Edits to an antibody Fv against the phosphocarrier protein HPr

The target is the bacterial phosphocarrier protein HPr: MPSRQVAVAHDHGLHARPAALFVNLAKQFASSIELRKGEKSADGKSILGVMALAVKQHEEIEVIANGPDEQEALERLTELLMSKAD

The starting Fv, with VH and VL each numbered sequentially: VH: EVQLVESGGGLVQPGGSLRLSCAASGFTFSYHFMNWVRQAPGKGLEWVSWIISEDGFSYYADSVKGRFTISRDNAKNSLSLQMNSLRDEDTAVYYCARELPRGFYYGMDVWGQGTTVTVSS VL: DIQMTQSPSSVSASVGDRVTITCRASQGISSYLAWYQQKPGKAPKFLIYAASKLQSGVPSRFSGSGSGTDFTLTISSLQPEDFATYYCLQDYDAVLTFGGGTKVEIK

In silico complex, binder last:
């Protein structure tokens, strides 16, 4: 199962609108998506799950994708997590 | 063609209720955040609410919190705003608006023509 | 809530002039600011996102700048069709807020 470690760039981390945007993108892939922060994990397609991780700006998380589009999912999701509005 | 059409506006007395609808077409409705934005006569724009999912994950402006409920039906491509305990200051043109499809970049790129709500005794 | 203060409330300018509109946030919002144009009787039109990025189809005479609390919208050479009211919107927070608007009038 391919995975990537990424630090979340968004000023609010994965809370409210950034979390909702992540989940909305993740739902567009057929692959299952998992986020891990230390020993905690969440379904990347679950808004409440992702928010419960309480990921803050610059915290590292692991994104794990498994399925037919897993490489594209990892690329697109990690690109989103690292993006800032310049 | 991407289209949003609001309906359900009208005249209502203070303390009354009204339900607005927004019919969406020409895009994959379930992929987009949806917003309500209002504009009182001669005044600026005021954001009212946004929603992402049918499970009701949503946020509201303080001015309407507890009185208005945003909802969506992805099978019918429709957005709704239930407005209760209406006040004079709720008089406005109400727009529905679609968010940009992706990314952390935010913008309401498609708007309806608006529906007018008048709250008057 | 994050309050957005626009200035000036109105401006009169001639075709060809450079027009600058400012927007100030009550707290830091990074670059999570958008600009909208609205003509009388019409719905708003999306111009700029992420403080400085032009929406598709927006003329290059429009530009945005700023980060943190102070933002500007610039029209480099005002055209007759640019007569409108302009609004900033912060989307840094879960509760969105518009500025009060700036009406651009052509002399």
């Amino acid at each position: 199962m391919p995975s990537r470690q990424v630090a979340v760039a968004h000023d609010h981390g994965l809370h409210a609108r950034p979390a909702a945007l992540f989940v909305n993108l993740a739902k567009q892939f057929a692959s299952s998506i998992e986020l891990r922060k230390g020993e905690k994990s969440a379904d990347g397609k679950s808004i409440l799950g992702v928010m419960a991780l309480a990921v803050k700006q610059h915290e590292e998380i692991e994104v794990i994708a498994n399925g037919p589009d897993e490489q594209e999912a990892l690329e697109r999701l990690t690109e989103l997590l690292m993006s800032k509005a310049d | 063609e991407v289209q949003l059409v609001e309906s359900g506006g009208g005249l209502v007395q203070p303390g009354g209720s009204l339900r607005l609808s927004c019919a969406a077409s020409g895009f994959t409705f379930s992929y987009h955040f949806m917003n309500w934005v209002r504009q009182a006569p001669g005044k600026g724009l005021e954001w009212v609410s946004w929603i992402i999912s049918e499970d009701g994950f949503s946020y509201y402006a303080d001015s309407v919190k507890g009185r208005f409920t945003i909802s969506r039906d992805n099978a019918k491509n429709s957005l709704s705003l239930q407005m209760n305990s209406l006040r004079d200051e709720d008089t406005a043109v109400y727009y529905c608006a679609r968010e940009l499809p992706r990314g952390f970049y935010y913008g309401m790129d498609v708007w309806g023509q608006g529906t007018t709500v008048t709250v008057s005794s | 809530d994050i309050q957005m203060t626009q200035s000036p409330s109105s401006v009169s300018a001639s075709v060809g002039d450079r027009v600058t509109i400012t927007c100030r946030a009550s707290q830091g919002i990074s670059s999570y600011l958008a600009w909208y144009q609205q003509k009388p009787g019409k719905a708003p039109k999306f111009l700029i996102y992420a403080a400085s990025k032009l929406q598709s189809g927006v003329p290059s005479r429009f530009s945005g700048s700023g980060s943190g609390t102070d933002f500007t919208l610039t029209i480099s050479s005002l055209q007759p069709e640019d007569f409108a009211t302009y609004y900033c919107l912060q989307d840094y927070d879960a509760v969105l807020t518009f500025g009060g608007g700036t009406k651009v009038e052509i002399k």

All structures and outcomes are computed predictions, and none has been measured in the laboratory.

1. VH Phe33→Ile replaces a CDR-H1 ring that rests against HPr Arg17, Ala20 and Leu21. Binding after this edit is predicted to be about unchanged, and the starting Fv remains the current lead. The isoleucine retains only HPr Leu21, suggesting that a smaller hydrophobic side chain suffices in this background.

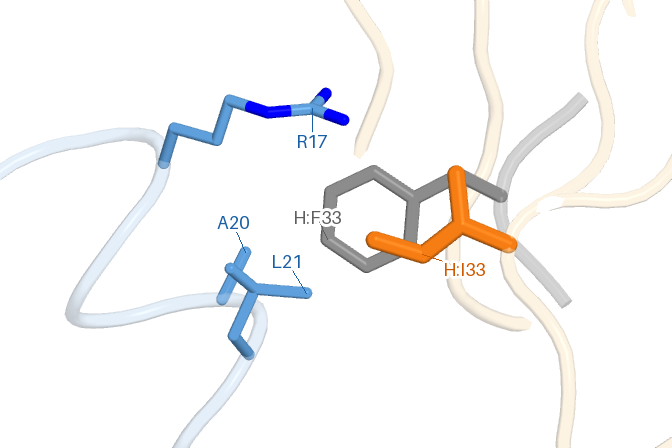
VH Phe33→Ile, with the old side chain gray, the new one orange, and HPr Arg17, Ala20 and Leu21 blue. The close-ups each come from a single predicted structure, whose polar contacts are dashed; a bond that most other predictions lack is treated as absent in the text.

2. VH Tyr31→Asn/VH Pro101→Tyr alters two loops. The CDR-H1 tyrosine lies against HPr Gln28 and hydrogen-bonds through its backbone to HPr Asn24, while the CDR-H3 proline has no consistent contact. The variant is predicted to perform worse than the current lead. Its placement on HPr is uncertain, so the contacts cannot show which edit is responsible.

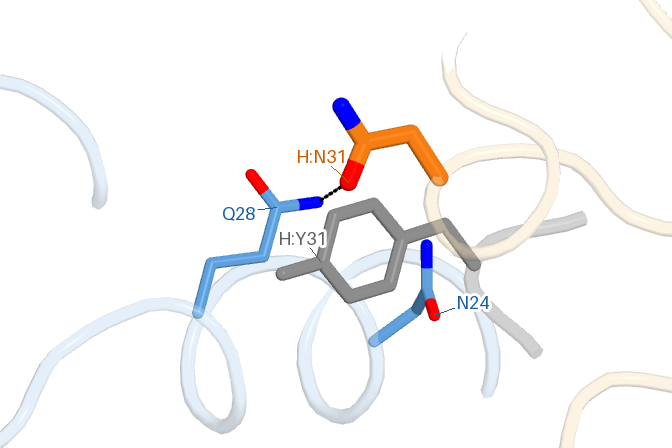
VH Tyr31→Asn beside HPr Asn24 and Gln28.

3. VL Tyr92→Gln changes a CDR-L3 residue that leans on HPr Asp11 and His12. Predicted affinity improves, and this design becomes the current lead. The glutamine hydrogen-bonds to both residues, stays against His12 and adds a bond from its backbone to HPr His10. VL Asp93 also engages HPr His12, and the VH Phe104 backbone bonds to HPr Ser83. A flexible amide, able to donate and accept hydrogen bonds, probably suits this polar target loop better than a bulky ring.

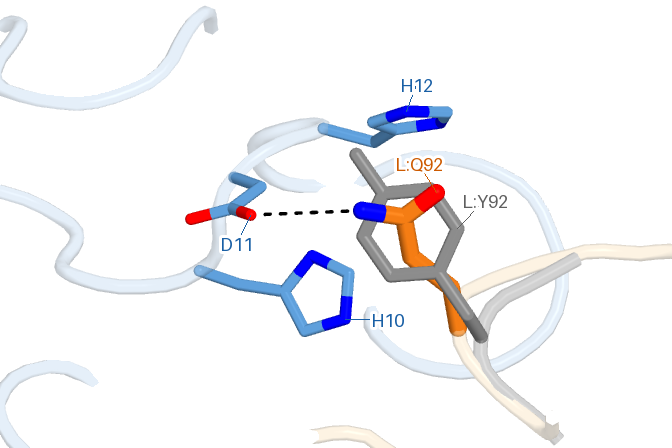
VL Tyr92→Gln beside HPr His10, Asp11 and His12.

4. VH Phe33→Ile/VL Ala50→Gln replaces the ring over HPr Arg17, Ala20 and Leu21 together with a CDR-L2 alanine that grazes HPr Ala85. Introducing the pair greatly decreases predicted affinity. No reliable binding arrangement emerges. Because the VH edit alone is tolerated in design 1, suspicion falls on the larger VL side chain or on the combination, although the background also differs.

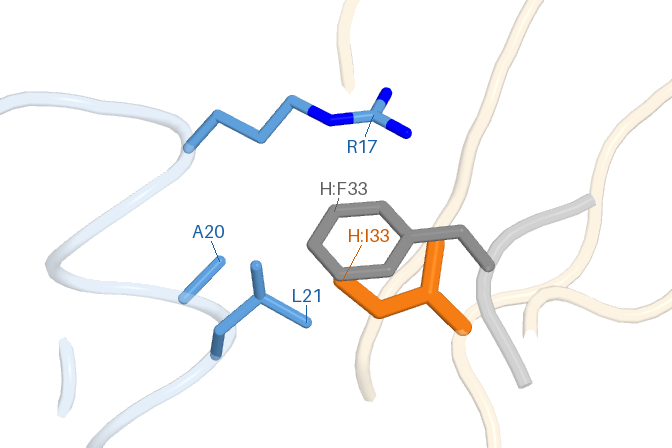
VH Phe33→Ile beside HPr Arg17, Ala20 and Leu21.

5. VH Asp55→Tyr removes a CDR-H2 carboxylate that forms a salt bridge with HPr Lys27. The variant is expected to bind far less tightly than the current lead. The model cannot place it with confidence. Loss of the charge pair and difficulty accommodating a large ring in the loop are both plausible causes.

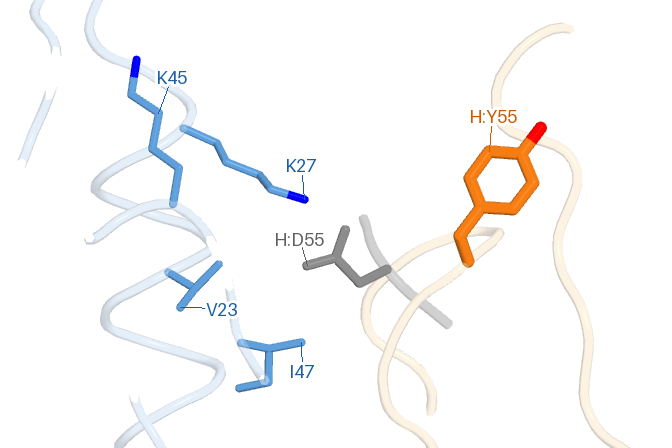
VH Asp55→Tyr beside HPr Val23, Lys27, Lys45 and Ile47.

6. VH Glu54→Asp/VL Gln92→Tyr shortens a CDR-H2 residue with no stable contact and replaces the glutamine bonded to HPr His10, Asp11 and His12. The modelled complex suggests looser binding than with the current lead. VH Asp54 gains a salt bridge to HPr Lys27, but VH Ile52 leaves HPr Ala20 and Asn24. VL Tyr92 keeps a hydrogen bond only to HPr His12. Given design 3, the return to tyrosine probably contributes to the loss.

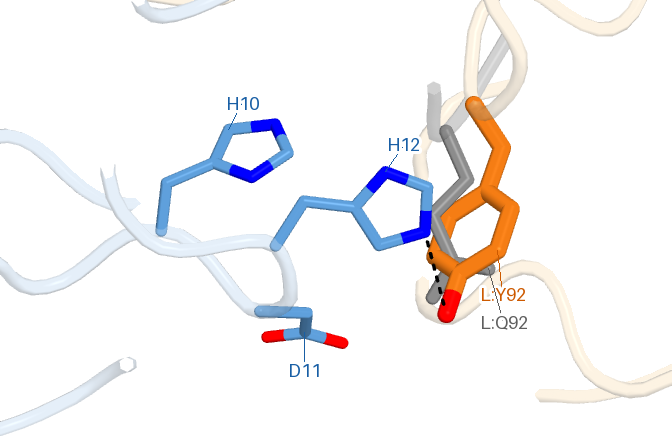
VL Gln92→Tyr beside HPr His10, Asp11 and His12.

7. VH Phe104→Tyr/VH Tyr105→Phe moves a hydroxyl between CDR-H3 neighbours. The first nestles among HPr His10, Pro18, Leu21, Leu80 and Leu81; the second covers HPr Lys84 and Ala85 and bonds to the latter's backbone. In the prediction, the variant performs worse than the current lead. VH Tyr104 bonds to the HPr Leu81 backbone but loses HPr Leu21 and its own backbone bond to HPr Ser83. VH Phe105 keeps the packing without the hydrogen bond. A hydroxyl may fit poorly in the leucine-rich pocket, though neither edit is isolated.

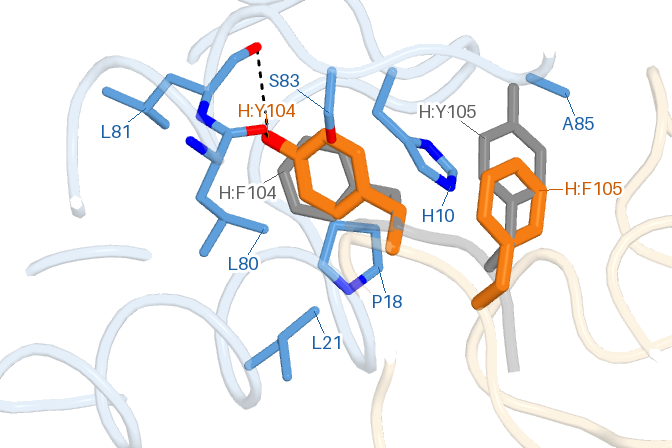
VH Phe104→Tyr/VH Tyr105→Phe beside HPr His10, Pro18, Leu21, Leu80, Leu81, Ser83 and Ala85.

8. VH Tyr106→Phe/VL Ala94→Ser edits CDR-H3 and CDR-L3. The tyrosine lies against HPr Arg17 and Leu21 and bonds to the Arg17 backbone, while the alanine brushes HPr Ala16 and Arg17. Computed affinity improves, and both edits enter the current lead. VH Phe106 preserves the packing without the hydrogen bond, and VL Ser94 remains peripheral. That bond appears dispensable, but the contacts neither explain the gain nor assign it to one edit.

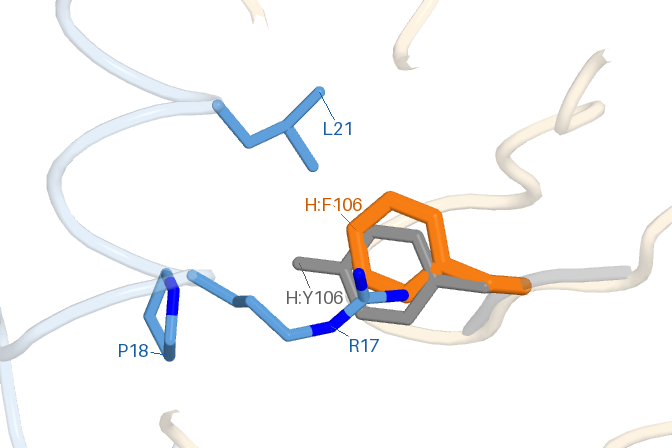
VH Tyr106→Phe beside HPr Arg17, Pro18 and Leu21.

9. VH Phe57→Met/VH Phe106→Leu replaces a CDR-H2 ring on HPr Ala20, Ile47 and Met51 and the CDR-H3 ring on HPr Arg17 and Leu21. Introducing these edits sharply decreases predicted affinity. The leucine keeps both partners, but the methionine loses HPr Ala20, and neighbouring VH contacts with HPr Arg17 and Ser83 lapse. Flat, rigid rings may support the interface better than flexible aliphatic chains, at either position or both.

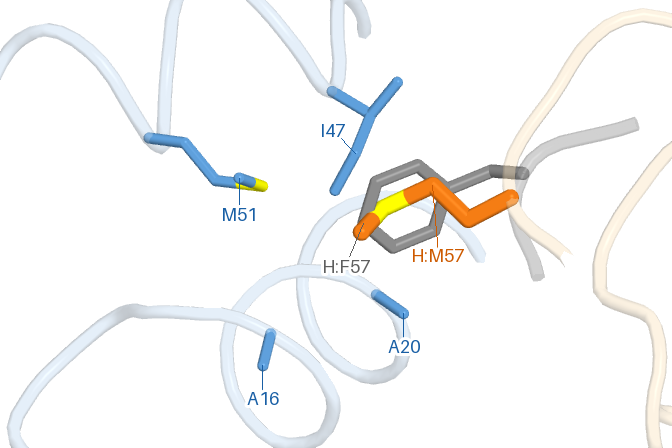
VH Phe57→Met beside HPr Ala16, Ala20, Ile47 and Met51.

10. VH Phe57→Asp changes only the ring covering HPr Ala20, Ile47 and Met51. The resulting complex is predicted to be much less tight than that of the current lead. The aspartate scarcely reaches HPr Ile47, and VH Tyr59 loses HPr Ala16. A short, charged side chain probably leaves this hydrophobic patch uncovered and is itself costly to bury.

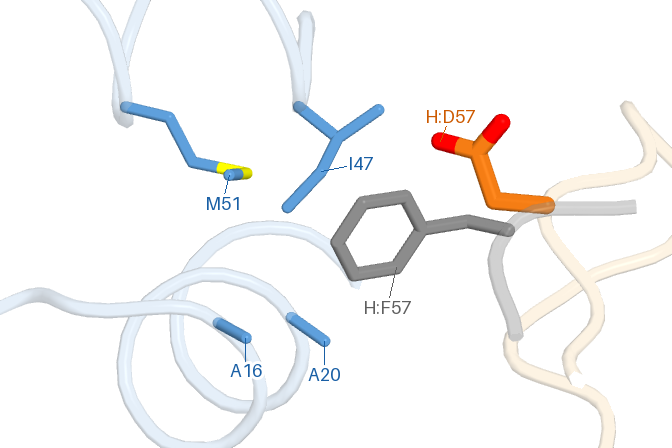
VH Phe57→Asp beside HPr Ala16, Ala20, Ile47 and Met51.

11. VH Asp55→Pro/VL Tyr32→Leu replaces an aspartate now only grazing HPr Lys27 and a CDR-L1 tyrosine resting on HPr His10 and Asp11. The model suggests that the pair greatly loosens binding. The proline has no lasting contact, and the leucine retains only HPr His10. VH Ile52 and VH Phe57 lose HPr Asn24 and Ala20, respectively, while VH Ser53 and VH Glu54 gain polar contacts. Proline may reshape CDR-H2, but the missing VL ring could also matter.

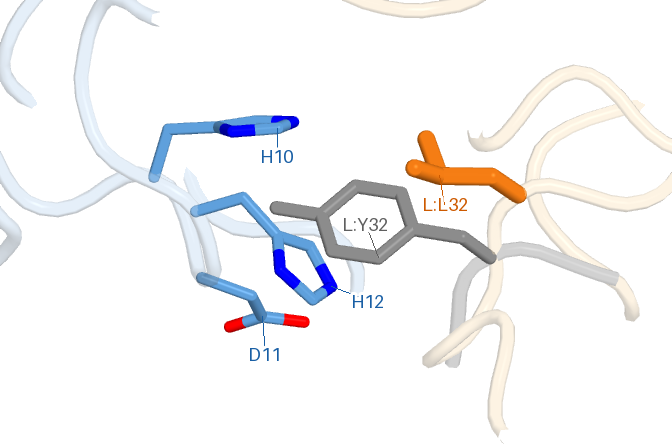
VL Tyr32→Leu beside HPr His10, Asp11 and His12.

12. VH Phe104→Asn replaces the ring seated among HPr His10, Pro18, Leu21, Leu80 and Leu81. Binding after this edit is predicted to be greatly reduced. No dependable model of the complex results. A small polar amide presumably cannot fill the largely nonpolar pocket, implying that the phenylalanine acts as an anchor.

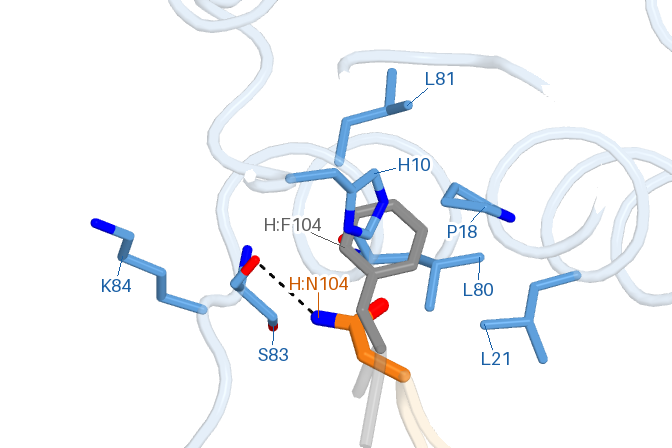
VH Phe104→Asn beside HPr His10, Pro18, Leu21, Leu80 and Leu81.

13. VH Tyr105→Ile changes the residue that covers HPr Lys84 and Ala85 and bonds to the Ala85 backbone. The variant is predicted to perform on par with the current lead and is not carried forward. Isoleucine keeps the packing without the bond, and VH Ile52 gains HPr Leu21. Nonpolar bulk seems sufficient against this terminal stretch of the target.

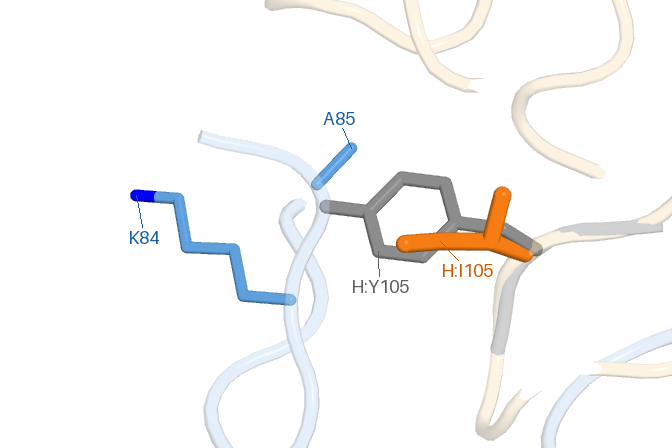
VH Tyr105→Ile beside HPr Lys84 and Ala85.

14. VH Trp50→Gln/VL Ser52→Lys replaces a CDR-H2 indole lying against HPr Arg17 and Ala20 and a CDR-L2 serine without a regular partner. Predicted affinity is diminished relative to the current lead. The glutamine only skims HPr Arg17, as the lysine does HPr Asp86, and other CDR-H2 contacts with HPr Ala16, Ala20 and Asn24 disappear. The indole may brace this surface, although its effect is not separated from the lysine's.

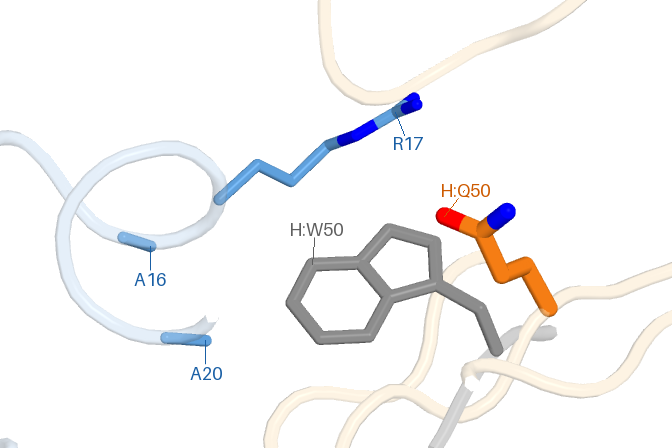
VH Trp50→Gln beside HPr Ala16, Arg17 and Ala20.

15. VH Phe104→Tyr/VL Lys53→Tyr alters the ring among HPr His10, Pro18, Leu21, Leu80 and Leu81 and a CDR-L2 lysine at the edge of HPr Ala85 and Asp86. Introducing both decreases computed affinity. VH Tyr104 contacts only HPr Leu80 and Ser83, and VL Tyr53 finds no stable partner. As in design 7, the hydroxyl seems to disturb the ring's seating, though both designs carry a second edit.

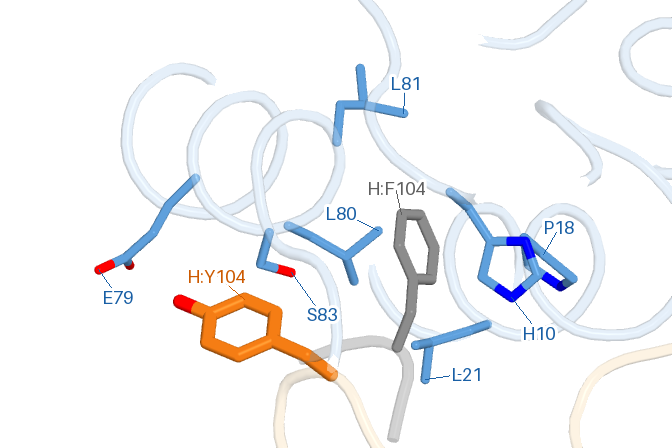
VH Phe104→Tyr beside HPr His10, Pro18, Leu21, Leu80, Leu81 and Ser83.

16. VH Phe57→Tyr/VL Ser30→Arg modifies the ring on HPr Ala20, Ile47 and Met51 and a CDR-L1 serine just reaching HPr Asp11. The variant is expected to bind far less tightly than the current lead. The tyrosine keeps only HPr Ile47. The arginine lies against HPr Asp11 and bonds to its backbone, while VL Gln92 loses its bond to that residue. Added polarity at the hydrophobic patch, competition for HPr Asp11, or both may be responsible.

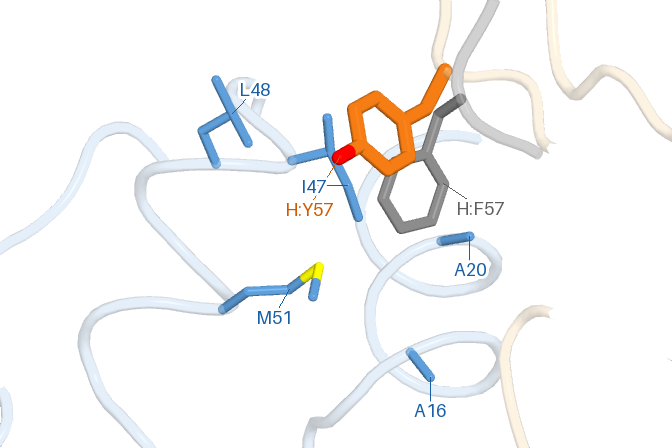
VH Phe57→Tyr beside HPr Ala16, Ala20, Ile47, Leu48 and Met51.

17. VL Asp91→Asn neutralizes a CDR-L3 residue in marginal contact with HPr Arg17. The modelled complex suggests tighter binding, and this design becomes the current lead. The asparagine remains marginal, but the VL Asp93 backbone gains a bond to HPr Arg17, and VH Arg102 and VH Phe104 settle against HPr Ala85 and Ser83, respectively. VH Tyr105 loses its packing, and VL Gln92 its bond to HPr His12. The benefit is probably indirect, perhaps through adjustment of CDR-L3 and CDR-H3.

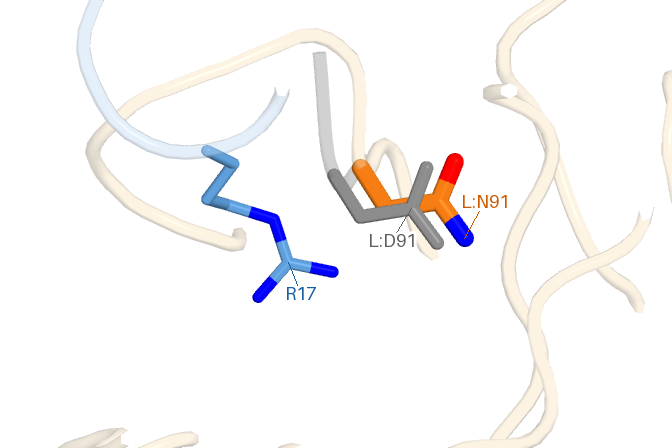
VL Asp91→Asn beside HPr Arg17.

18. VL Tyr32→Lys replaces the ring resting on HPr His10 and Asp11. Binding after this edit is predicted to be reduced. The lysine bonds to HPr His10 and still touches Asp11. Despite some gains elsewhere, VH Phe57 loses HPr Ala16 and Met51, and VH Tyr31 loses its bond to HPr Asn24. Consistent with design 11, the ring may help set the orientation of the whole Fv.

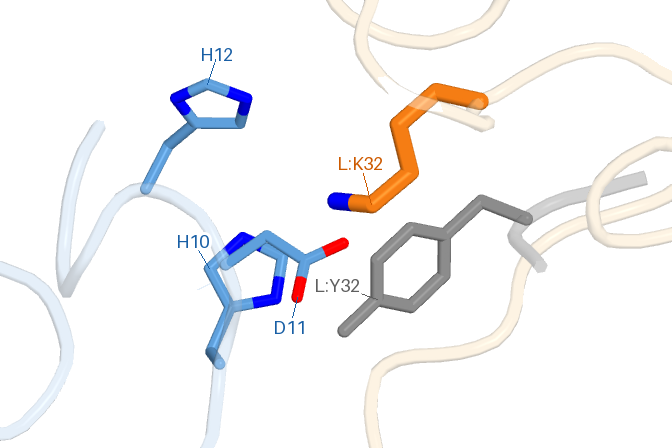
VL Tyr32→Lys beside HPr His10, Asp11 and His12.

The best overall is design 17, which carries VH Tyr106→Phe/VL Asp91→Asn/VL Tyr92→Gln/VL Ala94→Ser. Its interface is confidently modelled, and it is predicted to bind far better than the starting Fv.

Its sequence: VH: EVQLVESGGGLVQPGGSLRLSCAASGFTFSYHFMNWVRQAPGKGLEWVSWIISEDGFSYYADSVKGRFTISRDNAKNSLSLQMNSLRDEDTAVYYCARELPRGFYFGMDVWGQGTTVTVSS VL: DIQMTQSPSSVSASVGDRVTITCRASQGISSYLAWYQQKPGKAPKFLIYAASKLQSGVPSRFSGSGSGTDFTLTISSLQPEDFATYYCLQNQDSVLTFGGGTKVEIK

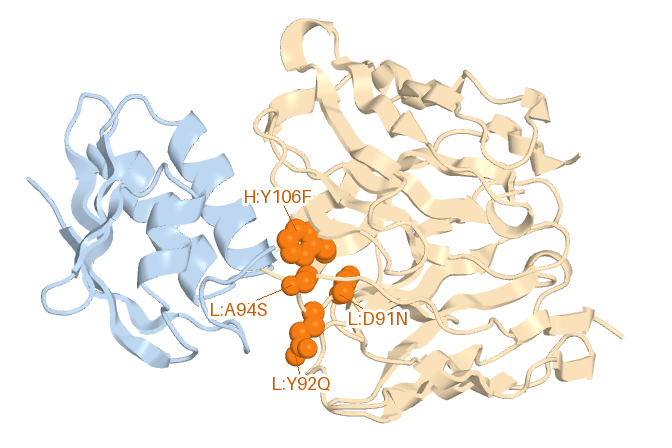
The final complex, with HPr pale blue, the Fv pale orange and side chains that differ from the start as orange spheres.

The predictions favor a binder that covers the nonpolar surfaces of HPr with phenylalanines: VH Phe104 in the pocket of HPr Pro18, Leu21, Leu80 and Leu81, and VH Phe57 on HPr Ala20, Ile47 and Met51. HPr Arg17 is paired with VH Glu99 and surrounded by VH Phe33, VH Trp50, VH Phe106 and VL Leu96. At the polar HPr loop from His10 to His15, they favor hydrogen-bonding groups at VL Gln92 and VL Asp93, beside the ring of VL Tyr32. A neutral amide is preferred to an acid at VL position 91.

Small polar or charged residues in place of the anchors at VH positions 104 and 57 are the clearest things to avoid. Tyrosine at VH position 55 and lysine at VL position 32 are also disfavored. So are tyrosine at either anchor and loss of the rings at VH positions 50 and 106, though that evidence comes only from paired edits. VH positions 33 and 105 each tolerate isoleucine as a single edit, without predicted benefit.